# Nanobody mutations against a Methylobacterium lipocalin-like domain-containing protein

Target, the lipocalin-like domain-containing protein: MKRLIMSLAVISVASASFVAPEAAAQPTQDVVGTWALASVIAQQGDARTDVYGASPSGTLVLGSDGRYALIFLRNDLPKLASNNRTTGTPDENRAIASGAIAHFGTYRVDAANKALVFRIEKSTFPNWDGAEQSRSFSLSGDELTYTSPGSAGTATQIVLRRAK

Starting nanobody, numbered sequentially: EVQLQASGGGLVQAGGSLRLSCAASRSLLDFIIMGWYRQAPGKQRELVASINFEDTTNYPDSVKGRFAISRDNAENTVYLQMNSLKPEDTAVYYCNTLDWNFEEFWGQGTQVTVSS

Structure prediction before any mutation:
């Protein structure tokens, strides 16, 4: 399909709406869907840190309309002893701030660089509001992986699996 | 901006010891991983020690048992204790950190020279 056409009614006949890719879309990969977080790894040579723990929870929804939503959580976030959202101890607040991130906005595929480009509309870390993040990615079957390589070969790798 | 100040290098005889220090301009609680790398002339920079926010340490086989990484959160300082030094340990040593935004920061190098 070279183009999605926004079509008209007269036909009750199936109208296919096409949106031509703006530019270098990834031609062979379909990232649209709901993806469950499998791991977040910071790797430094052979050293490996599970940044969100060994069994993190999360979802990335990549919509066919070019919108996304992301929520990543450590499974071991502390319950607040106060049972009140705004009355955490400093240690509780730090654990939640470092172990939870959510943001949403629009996304596109940059096929020339094999990257997902996120335009963040709003984030739980507000310093990212309005920013773009470009992430090299690979898609293999039901596994989506994207990375942010470090300067000495250190990489942060996010692995997601298509939700069933 | 994060600043990392590495110090403690110098000339030492084989079999000797040195302790490197890396003073951070921010709380060490801001970092997921803190580490030490080295680079000898004509070689790639290589990891020699790391410590993560849960105090898990890691060392390559070439230094395991001789080098020890530690941190002092009150002083915002990461240390590398280097024992049983060999001429092969001669290199420029760099500290680095990875923060919770996945940004890397590097210190200046400090020269370690091990004479035979």
């Amino acid at each position: 399909m070279k183009r999605l056409i926004m079509s008209l009614a007269v036909i009750s006949v199936a109208s296919a709406s096409f949106v031509a890719p703006e530019a270098a879309a990834q031609p062979t990969q379909d990232v649209v869907g709901t993806w469950a977080l499998a791991s977040v790894i910071a790797q430094q040579g052979d050293a490996r840190t599970d940044v969100y723990g060994a069994s993190p929870s999360g979802t990335l929804v990549l919509g066919s309309d070019g919108r996304y939503a992301l929520i990543f959580l450590r499974n071991d976030l502390p319950k607040l002893a106060s049972n009140n959202r705004t009355t955490g101890t400093p240690d509780e607040n730090r654990a939640i701030a470092s172990g939870a991130i959510a943001h949403f906005g629009t996304y596109r595929v940059d096929a020339a660089n094999k990257a997902l480009v996120f335009r963040i509309e709003k984030s739980t870390f507000p310093n990212w509001d309005g920013a773009e993040q470009s992430r090299s990615f690979s898609l293999s079957g039901d596994e989506l992986t994207y990375t942010s390589p470090g300067s000495a070969g250190t990489a942060t790798q996010i692995v997601l699996r298509r939700a069933k | 901006e994060v600043q990392l100040q590495a110090s403690g290098g110098g000339l030492v005889q084989a079999g000797g010891s040195l302790r490197l220090s890396c003073a951070a301009s921010r709380s060490l609680l801001d970092f997921i991983i803190m580490g030490w790398y080295r680079q000898a002339p004509g070689k790639q920079r290589e990891l020699v020690a790391s410590i993560n926010f849960e105090d898990t340490t890691n060392y390559p086989d070439s230094v395991k048992g001789r080098f020890a990484i530690s941190r002092d959160n009150a002083e915002n300082t990461v240390y590398l204790q280097m024992n049983s030094l060999k001429p092969e340990d001669t290199a420029v040593y760099y500290c680095n950190t990875l923060d919770w935004n996945f940004e890397e920061f590097w210190g200046q190098g400090t020269q370690v020279t091990v004479s035979s």

All structures and outcomes here were computed, and none was measured in a laboratory.

## The CDR3 loop

The first candidate, p.Asn96Asp, left predicted affinity about the same and was not kept. Binder Asn96 had hydrogen-bonded to target Gln44, whereas the aspartate bonded to target Thr154, which binder Leu98 now also touched. Trading one polar partner for another seemed to bring no net gain.

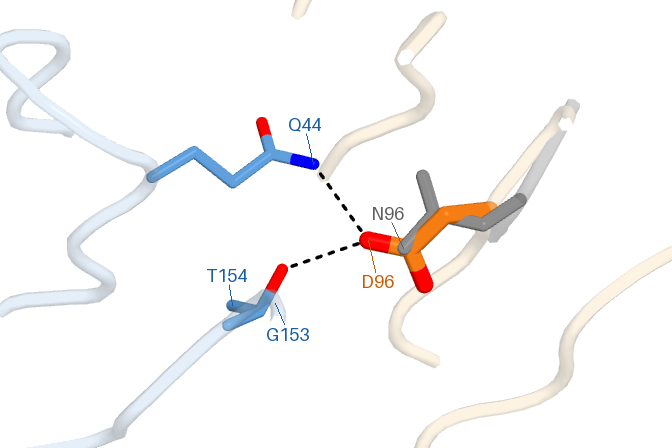
Close-up of p.Asn96Asp with target Gln44, Gly153 and Thr154, showing the old side chain in gray, the new one in orange and target residues in blue. In every panel, a dashed line is a polar contact in that particular model; the text goes by what most predictions agree on, which may be fewer bonds.

With p.Phe102Tyr + p.Glu104Asp, the ranking was also essentially unchanged, so the starting sequence remained the working design. The ring at binder position 102 stayed against target Thr156 but exchanged Val51 for Ser148. The shorter acid at 104 kept its hydrogen bonds to target Ser151 and lost the one to Thr154. Binder Asn101 left target Phe125 and bonded to Gln133.

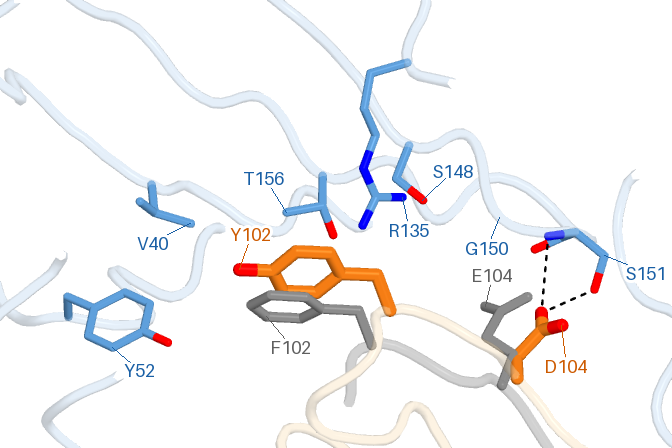
Close-up of p.Phe102Tyr + p.Glu104Asp with target residues including Ser148, Ser151 and Thr156.

The mutation p.Phe102Met was expected to make little difference and was set aside. Methionine lay against target Val51 and Thr156 just as phenylalanine had, suggesting that this spot accepted a sizeable hydrophobic side chain with or without a ring.

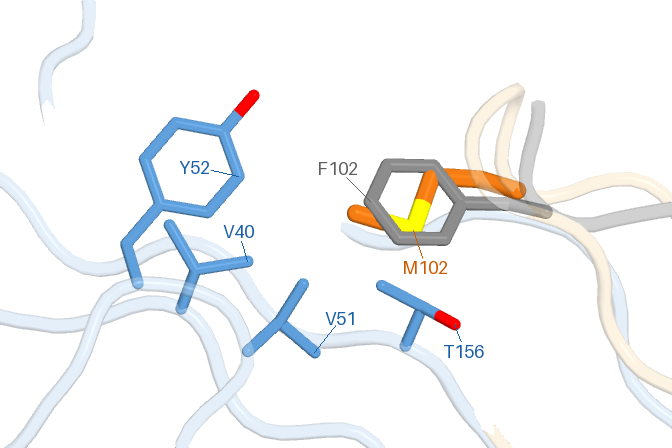
Close-up of p.Phe102Met with target Val40, Val51, Tyr52 and Thr156.

## Around target Val51 and Trp128

In CDR1, p.Ile32Lys sharply decreased predicted affinity. Isoleucine had rested against target Val51, and with lysine the complex could not be modelled reliably. A charged group was probably a poor replacement beside that nonpolar side chain.

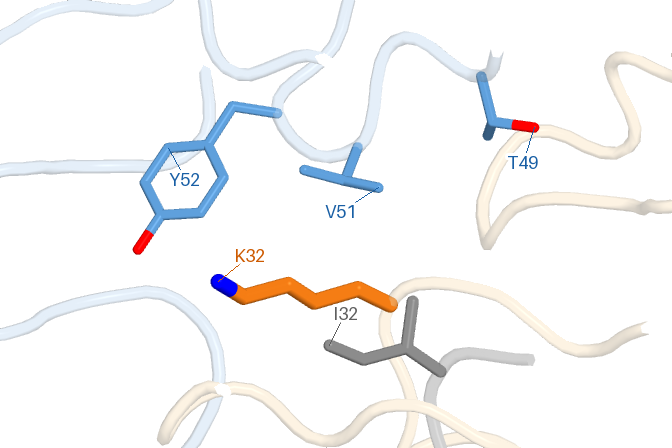
Close-up of p.Ile32Lys with target Thr49, Val51 and Tyr52.

The CDR3 candidate p.Trp100Ser ranked far worse than the working design. Tryptophan had covered target Val51 and the helical Ser98, while serine only grazed the latter. Binder Asn52 also lost its hydrogen bond to target Thr49. The small side chain presumably could not replace the broad surface of the indole ring.

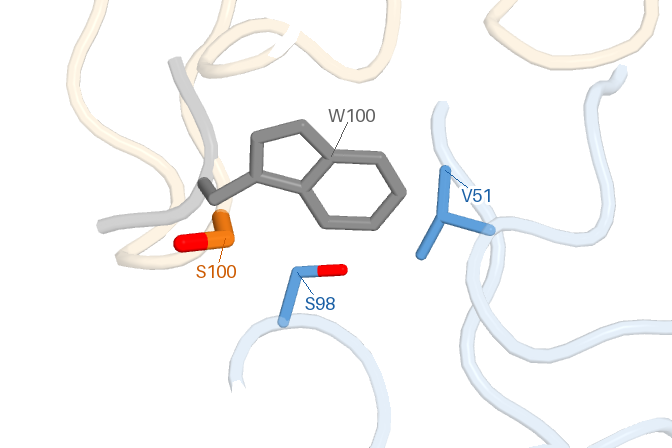
Close-up of p.Trp100Ser with target Val51 and Ser98.

Next door, p.Asn101Asp was expected to hurt binding. Asparagine had touched target Phe125 and Trp128, but aspartate kept only Trp128. The two side chains are nearly the same shape, so the likely cost was placing a charge against aromatic residues.

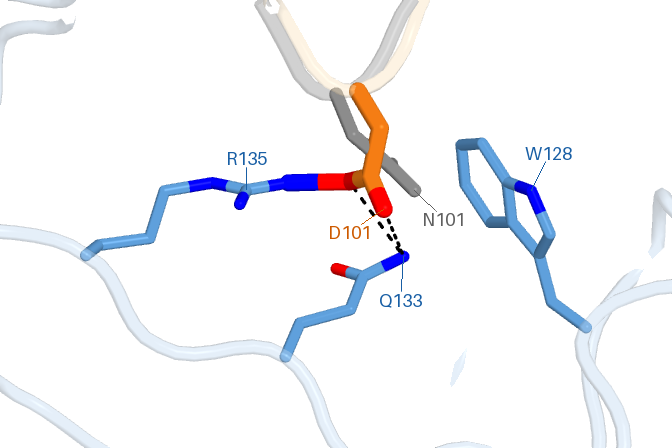
Close-up of p.Asn101Asp with target Trp128, Gln133 and Arg135, the old binder laid onto the new pose.

## Target Gln44 and the loop around Thr154

Predicted affinity increased with p.Asn96Asp + p.Asn101Gly, and this candidate became the working design. Where Asn96 had bonded only to target Gln44, Asp96 made a backbone hydrogen bond with that residue, touched Ala152, and bonded to both the backbone and side chain of Thr154. Gly101 gave up the aromatic contacts for a backbone hydrogen bond with target Arg135.

Binder Arg45, Leu98 and Phe102 gained contacts with target Ala152, Thr154 and Ile158, respectively. Binder Leu29 left target Arg94, Ile33 left target Thr49, and Tyr37 lost its bond to target Gln44. Since Asp96 alone had been neutral, glycine may have let CDR3 settle differently. It was never tested alone, however, so the gain belonged to the pair.

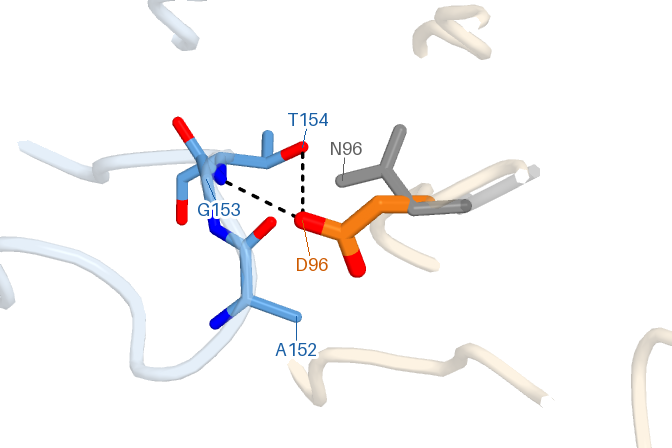
Close-up of p.Asn96Asp with target Ala152, Gly153 and Thr154, the old binder laid onto the new pose.

The candidate p.Gly35Lys + p.Asn52Arg was expected to reduce affinity greatly. Gly35 in CDR1 had only brushed target Gln44, and Asn52 in CDR2 had nestled against target Thr49 and hydrogen-bonded to it. No dependable pose emerged with the long, positive replacements. Crowding was plausible, but either mutation could have been responsible.

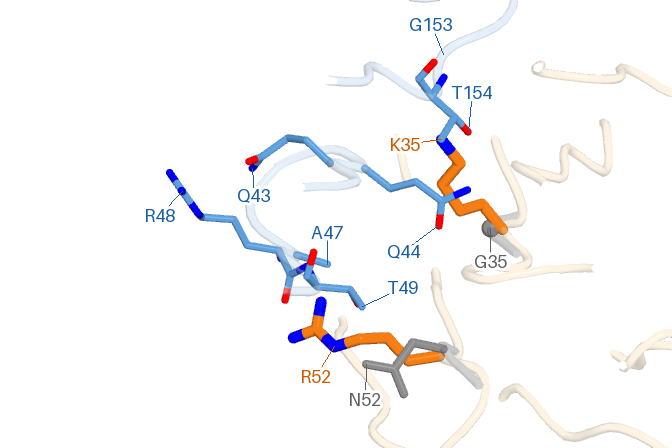
Close-up of p.Gly35Lys + p.Asn52Arg with target residues including Gln44 and Thr49, the variant laid onto the earlier design's pose.

Combining p.Ile33Trp + p.Asp96Asn gave a worse ranking. Tryptophan in CDR1 kept isoleucine's contact with target Gln44 and also reached Thr154, and binder Glu104 gained a bond to that threonine. The restored Asn96, though, lost the aspartate's hydrogen bonds and scarcely met target Gln44, while binder Arg45 and Leu98 lost packing against the loop. The bulky ring, the missing carboxylate or both may have loosened this region.

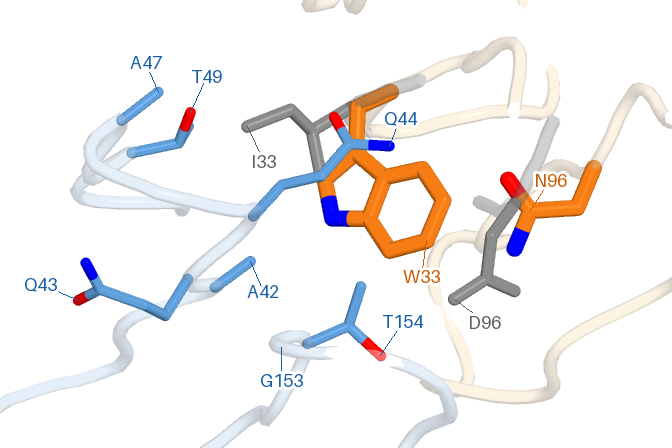
Close-up of p.Ile33Trp + p.Asp96Asn with target residues including Ala42, Gln44 and Thr154.

On its own, p.Ile33Val was expected to enhance affinity, and it joined Asp96 and Gly101 in the working design. Isoleucine had touched only target Gln44, whereas valine also met Ala42 and Thr49. Being one carbon smaller apparently let it sit more snugly against these strand residues. Binder Glu104 exchanged a hydrogen bond to target Ser151 for packing against it.

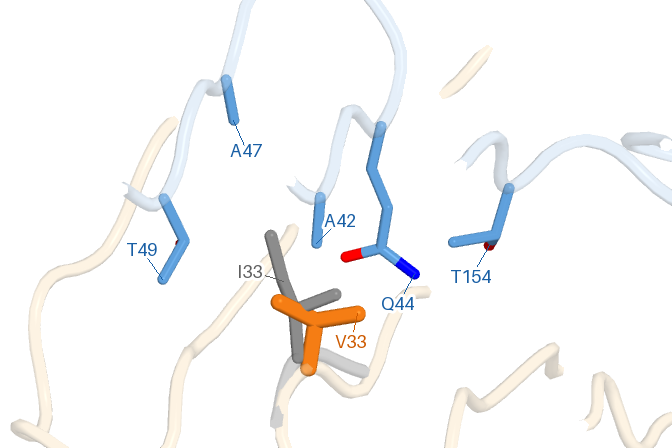
Close-up of p.Ile33Val with target Ala42, Gln44, Ala47, Thr49 and Thr154.

A large decrease in predicted affinity followed p.Val33Gln + p.Asp96Thr. Glutamine kept target Gln44 but lost valine's contacts with Ala42 and Thr49. Threonine hardly reached target Gln44 and replaced none of the aspartate's bonds to Gly153 and Thr154. In the framework, binder Tyr37 shifted from target Gly153 to Ala152, and Arg45 lost its bond to the backbone of target Ser151. With both sites disturbed, the blame could not be divided.

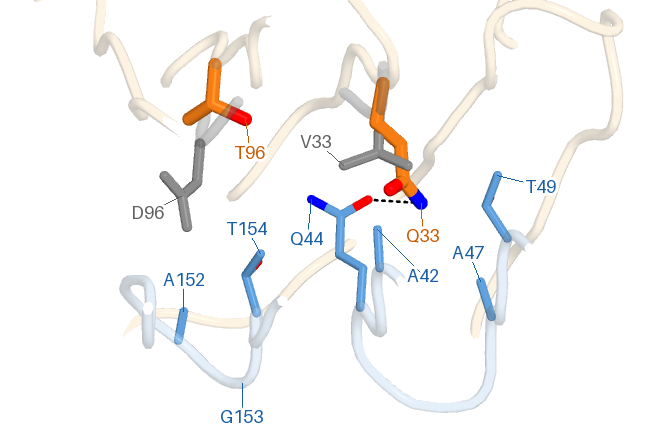
Close-up of p.Val33Gln + p.Asp96Thr with target residues including Ala42, Gln44, Thr49 and Thr154.

The CDR3 mutation p.Leu98Arg ranked worse than the working design. Leucine had leaned on target Thr154, while arginine hydrogen-bonded to Thr154 and Thr156, and binder Glu104 gained bonds too. But the pose moved, separating binder Val33 from target Ala42 and binder Tyr37 from target Gly153. The new bonds apparently did not make up for the lost fit.

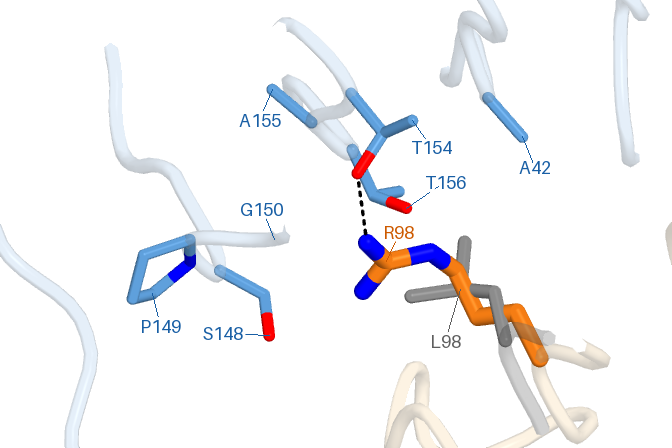
Close-up of p.Leu98Arg with target residues including Ala42, Thr154 and Thr156.

## CDR2 and CDR3 across the target's face

The candidate p.Trp100Gln was expected to hurt binding severely. Tryptophan had lain across target Val51 and Ser98, and the glutamine variant yielded no trustworthy complex. Together with the serine result, this suggested that the site needed a large, mostly nonpolar surface.

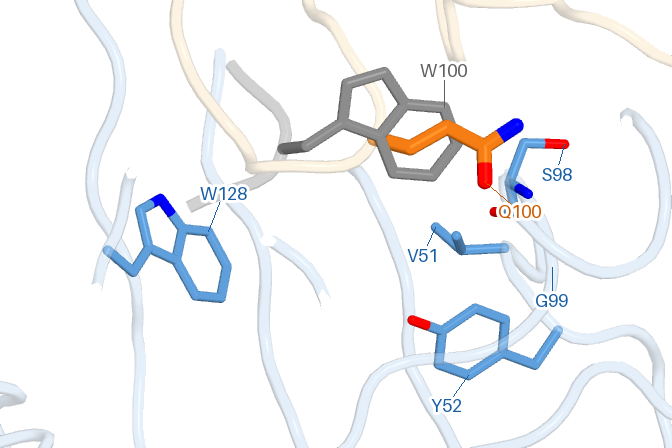
Close-up of p.Trp100Gln with target residues including Val51, Ser98 and Trp128.

For p.Ser50Thr + p.Asp96Leu, predicted affinity decreased. Threonine in CDR2 touched target Gln44 as serine had, but leucine, whose side chain cannot hydrogen-bond, made no lasting contact with the target. Binder Tyr37 and Arg45 lost bonds to the target loop and Val33 left target Ala42, although binder Glu104 gained bonds. The contacts pointed toward position 96, but neither mutation was isolated.

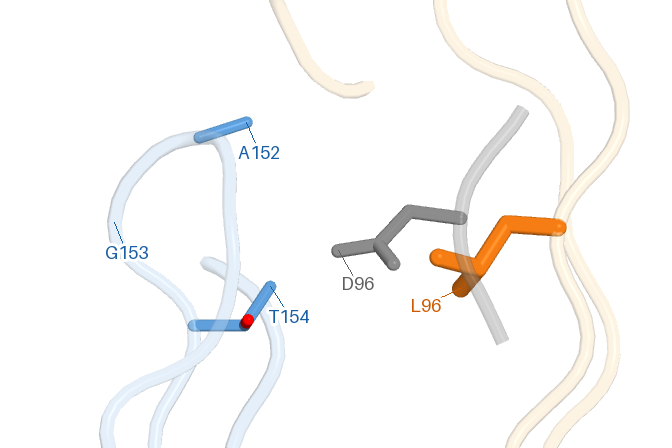
Close-up of p.Asp96Leu with target Ala152, Gly153 and Thr154.

With p.Gly101Tyr, the candidate ranked far worse. Glycine had made a backbone hydrogen bond with target Arg135, and tyrosine left the binder without a credible placement. Asparagine had been accommodated here earlier, so the ring may have been too large or the loop may have come to rely on glycine's flexibility.

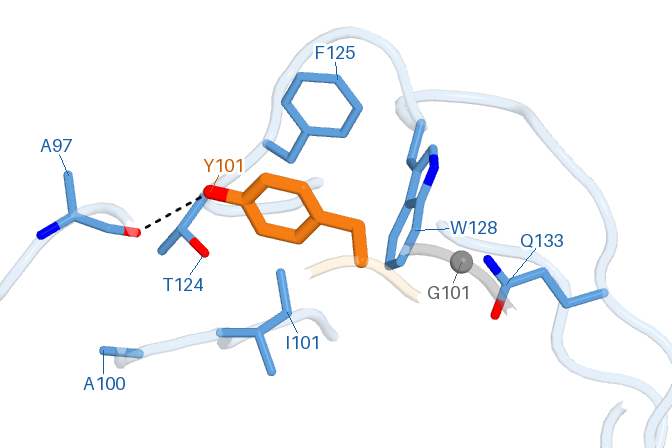
Close-up of p.Gly101Tyr with target residues including Phe125, Trp128 and Gln133.

The pair p.Gly35Tyr + p.Gly101Lys was expected to reduce affinity drastically. The glycines had sat by target Gln44 and Arg135, respectively, and the variant's pose was too uncertain to give new contacts. Added bulk at either site, or a positive charge near the arginine, could have explained it.

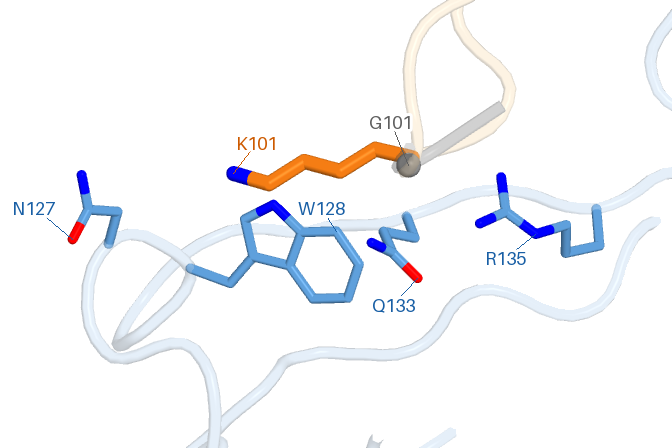
Close-up of p.Gly101Lys with target Asn127, Trp128, Gln133 and Arg135, the variant laid onto the earlier design's pose.

Predicted affinity fell with p.Leu98Ser. Serine still touched target Thr154, but binder Tyr37 lost its bond to that residue, and binder Asp96 lost its backbone-mediated bonds with target Gln44 and Gly153. Since arginine had also ranked worse here, leucine's medium-sized hydrophobic side chain may have helped position its neighbors.

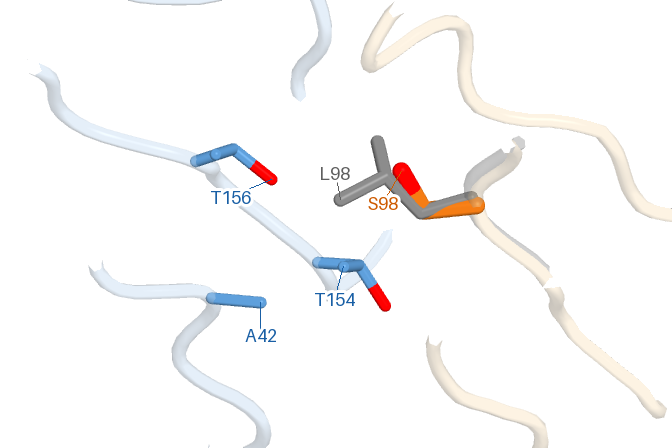
Close-up of p.Leu98Ser with target Ala42, Thr154 and Thr156.

In CDR2, p.Ser50Glu ranked far worse. Serine had fitted against target Gln44, and no convincing complex was obtained with glutamate. Threonine had kept that contact, so the greater length or negative charge was the probable problem.

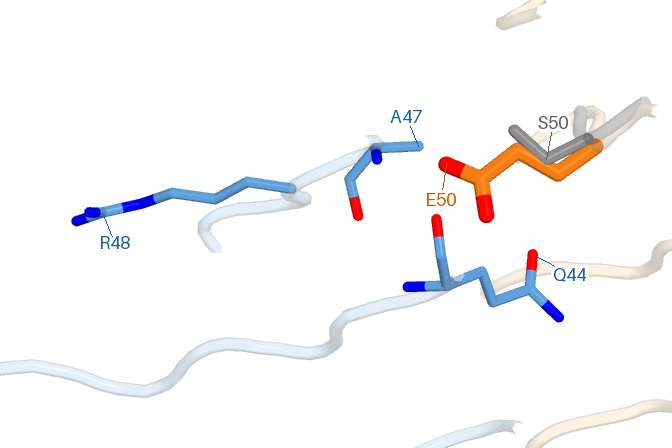
Close-up of p.Ser50Glu with target Gln44, Ala47 and Arg48, the variant laid onto the earlier design's pose.

## What this target wants from a binder

The best design carried p.Ile33Val + p.Asn96Asp + p.Asn101Gly. It ranked far better than the start, and its interface was predicted with confidence.

Final sequence: EVQLQASGGGLVQAGGSLRLSCAASRSLLDFIVMGWYRQAPGKQRELVASINFEDTTNYPDSVKGRFAISRDNAENTVYLQMNSLKPEDTAVYYCDTLDWGFEEFWGQGTQVTVSS

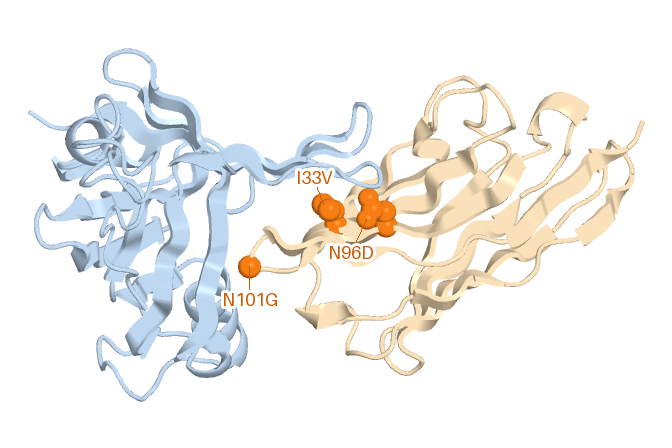
The whole final complex, with the target in pale blue, the binder in pale orange and the side chains that differ from the start as orange spheres.

The predictions favored a polar grip on the target loop from Gly150 to Thr154, much of it directed at the backbone. Binder Asp96 and Glu104 supplied hydrogen bonds, joined by framework Tyr37, Arg45 and Tyr94, while Leu98 provided hydrophobic packing. Aspartate at 96 was favored in combination with glycine at 101, which bonded to target Arg135.

Around target Val51, the predictions favored nonpolar cover from binder Ile32, Trp100 and Phe102. Position 102 was the tolerant one, accepting methionine, or tyrosine alongside Asp104, in the starting design. Near target Gln44 and Thr49, compact residues were preferred: valine at binder position 33 and serine at 50, with Asn52 bonding to the threonine.

The changes to avoid, by these predictions, were lysine at binder position 32, glutamate at 50, smaller polar replacements for Trp100, arginine or serine at 98, and aspartate or tyrosine at 101. Enlarging Gly35 or replacing Asp96 also looked unfavorable, though both were tried only alongside other mutations. New hydrogen bonds were not enough when the surrounding fit was lost.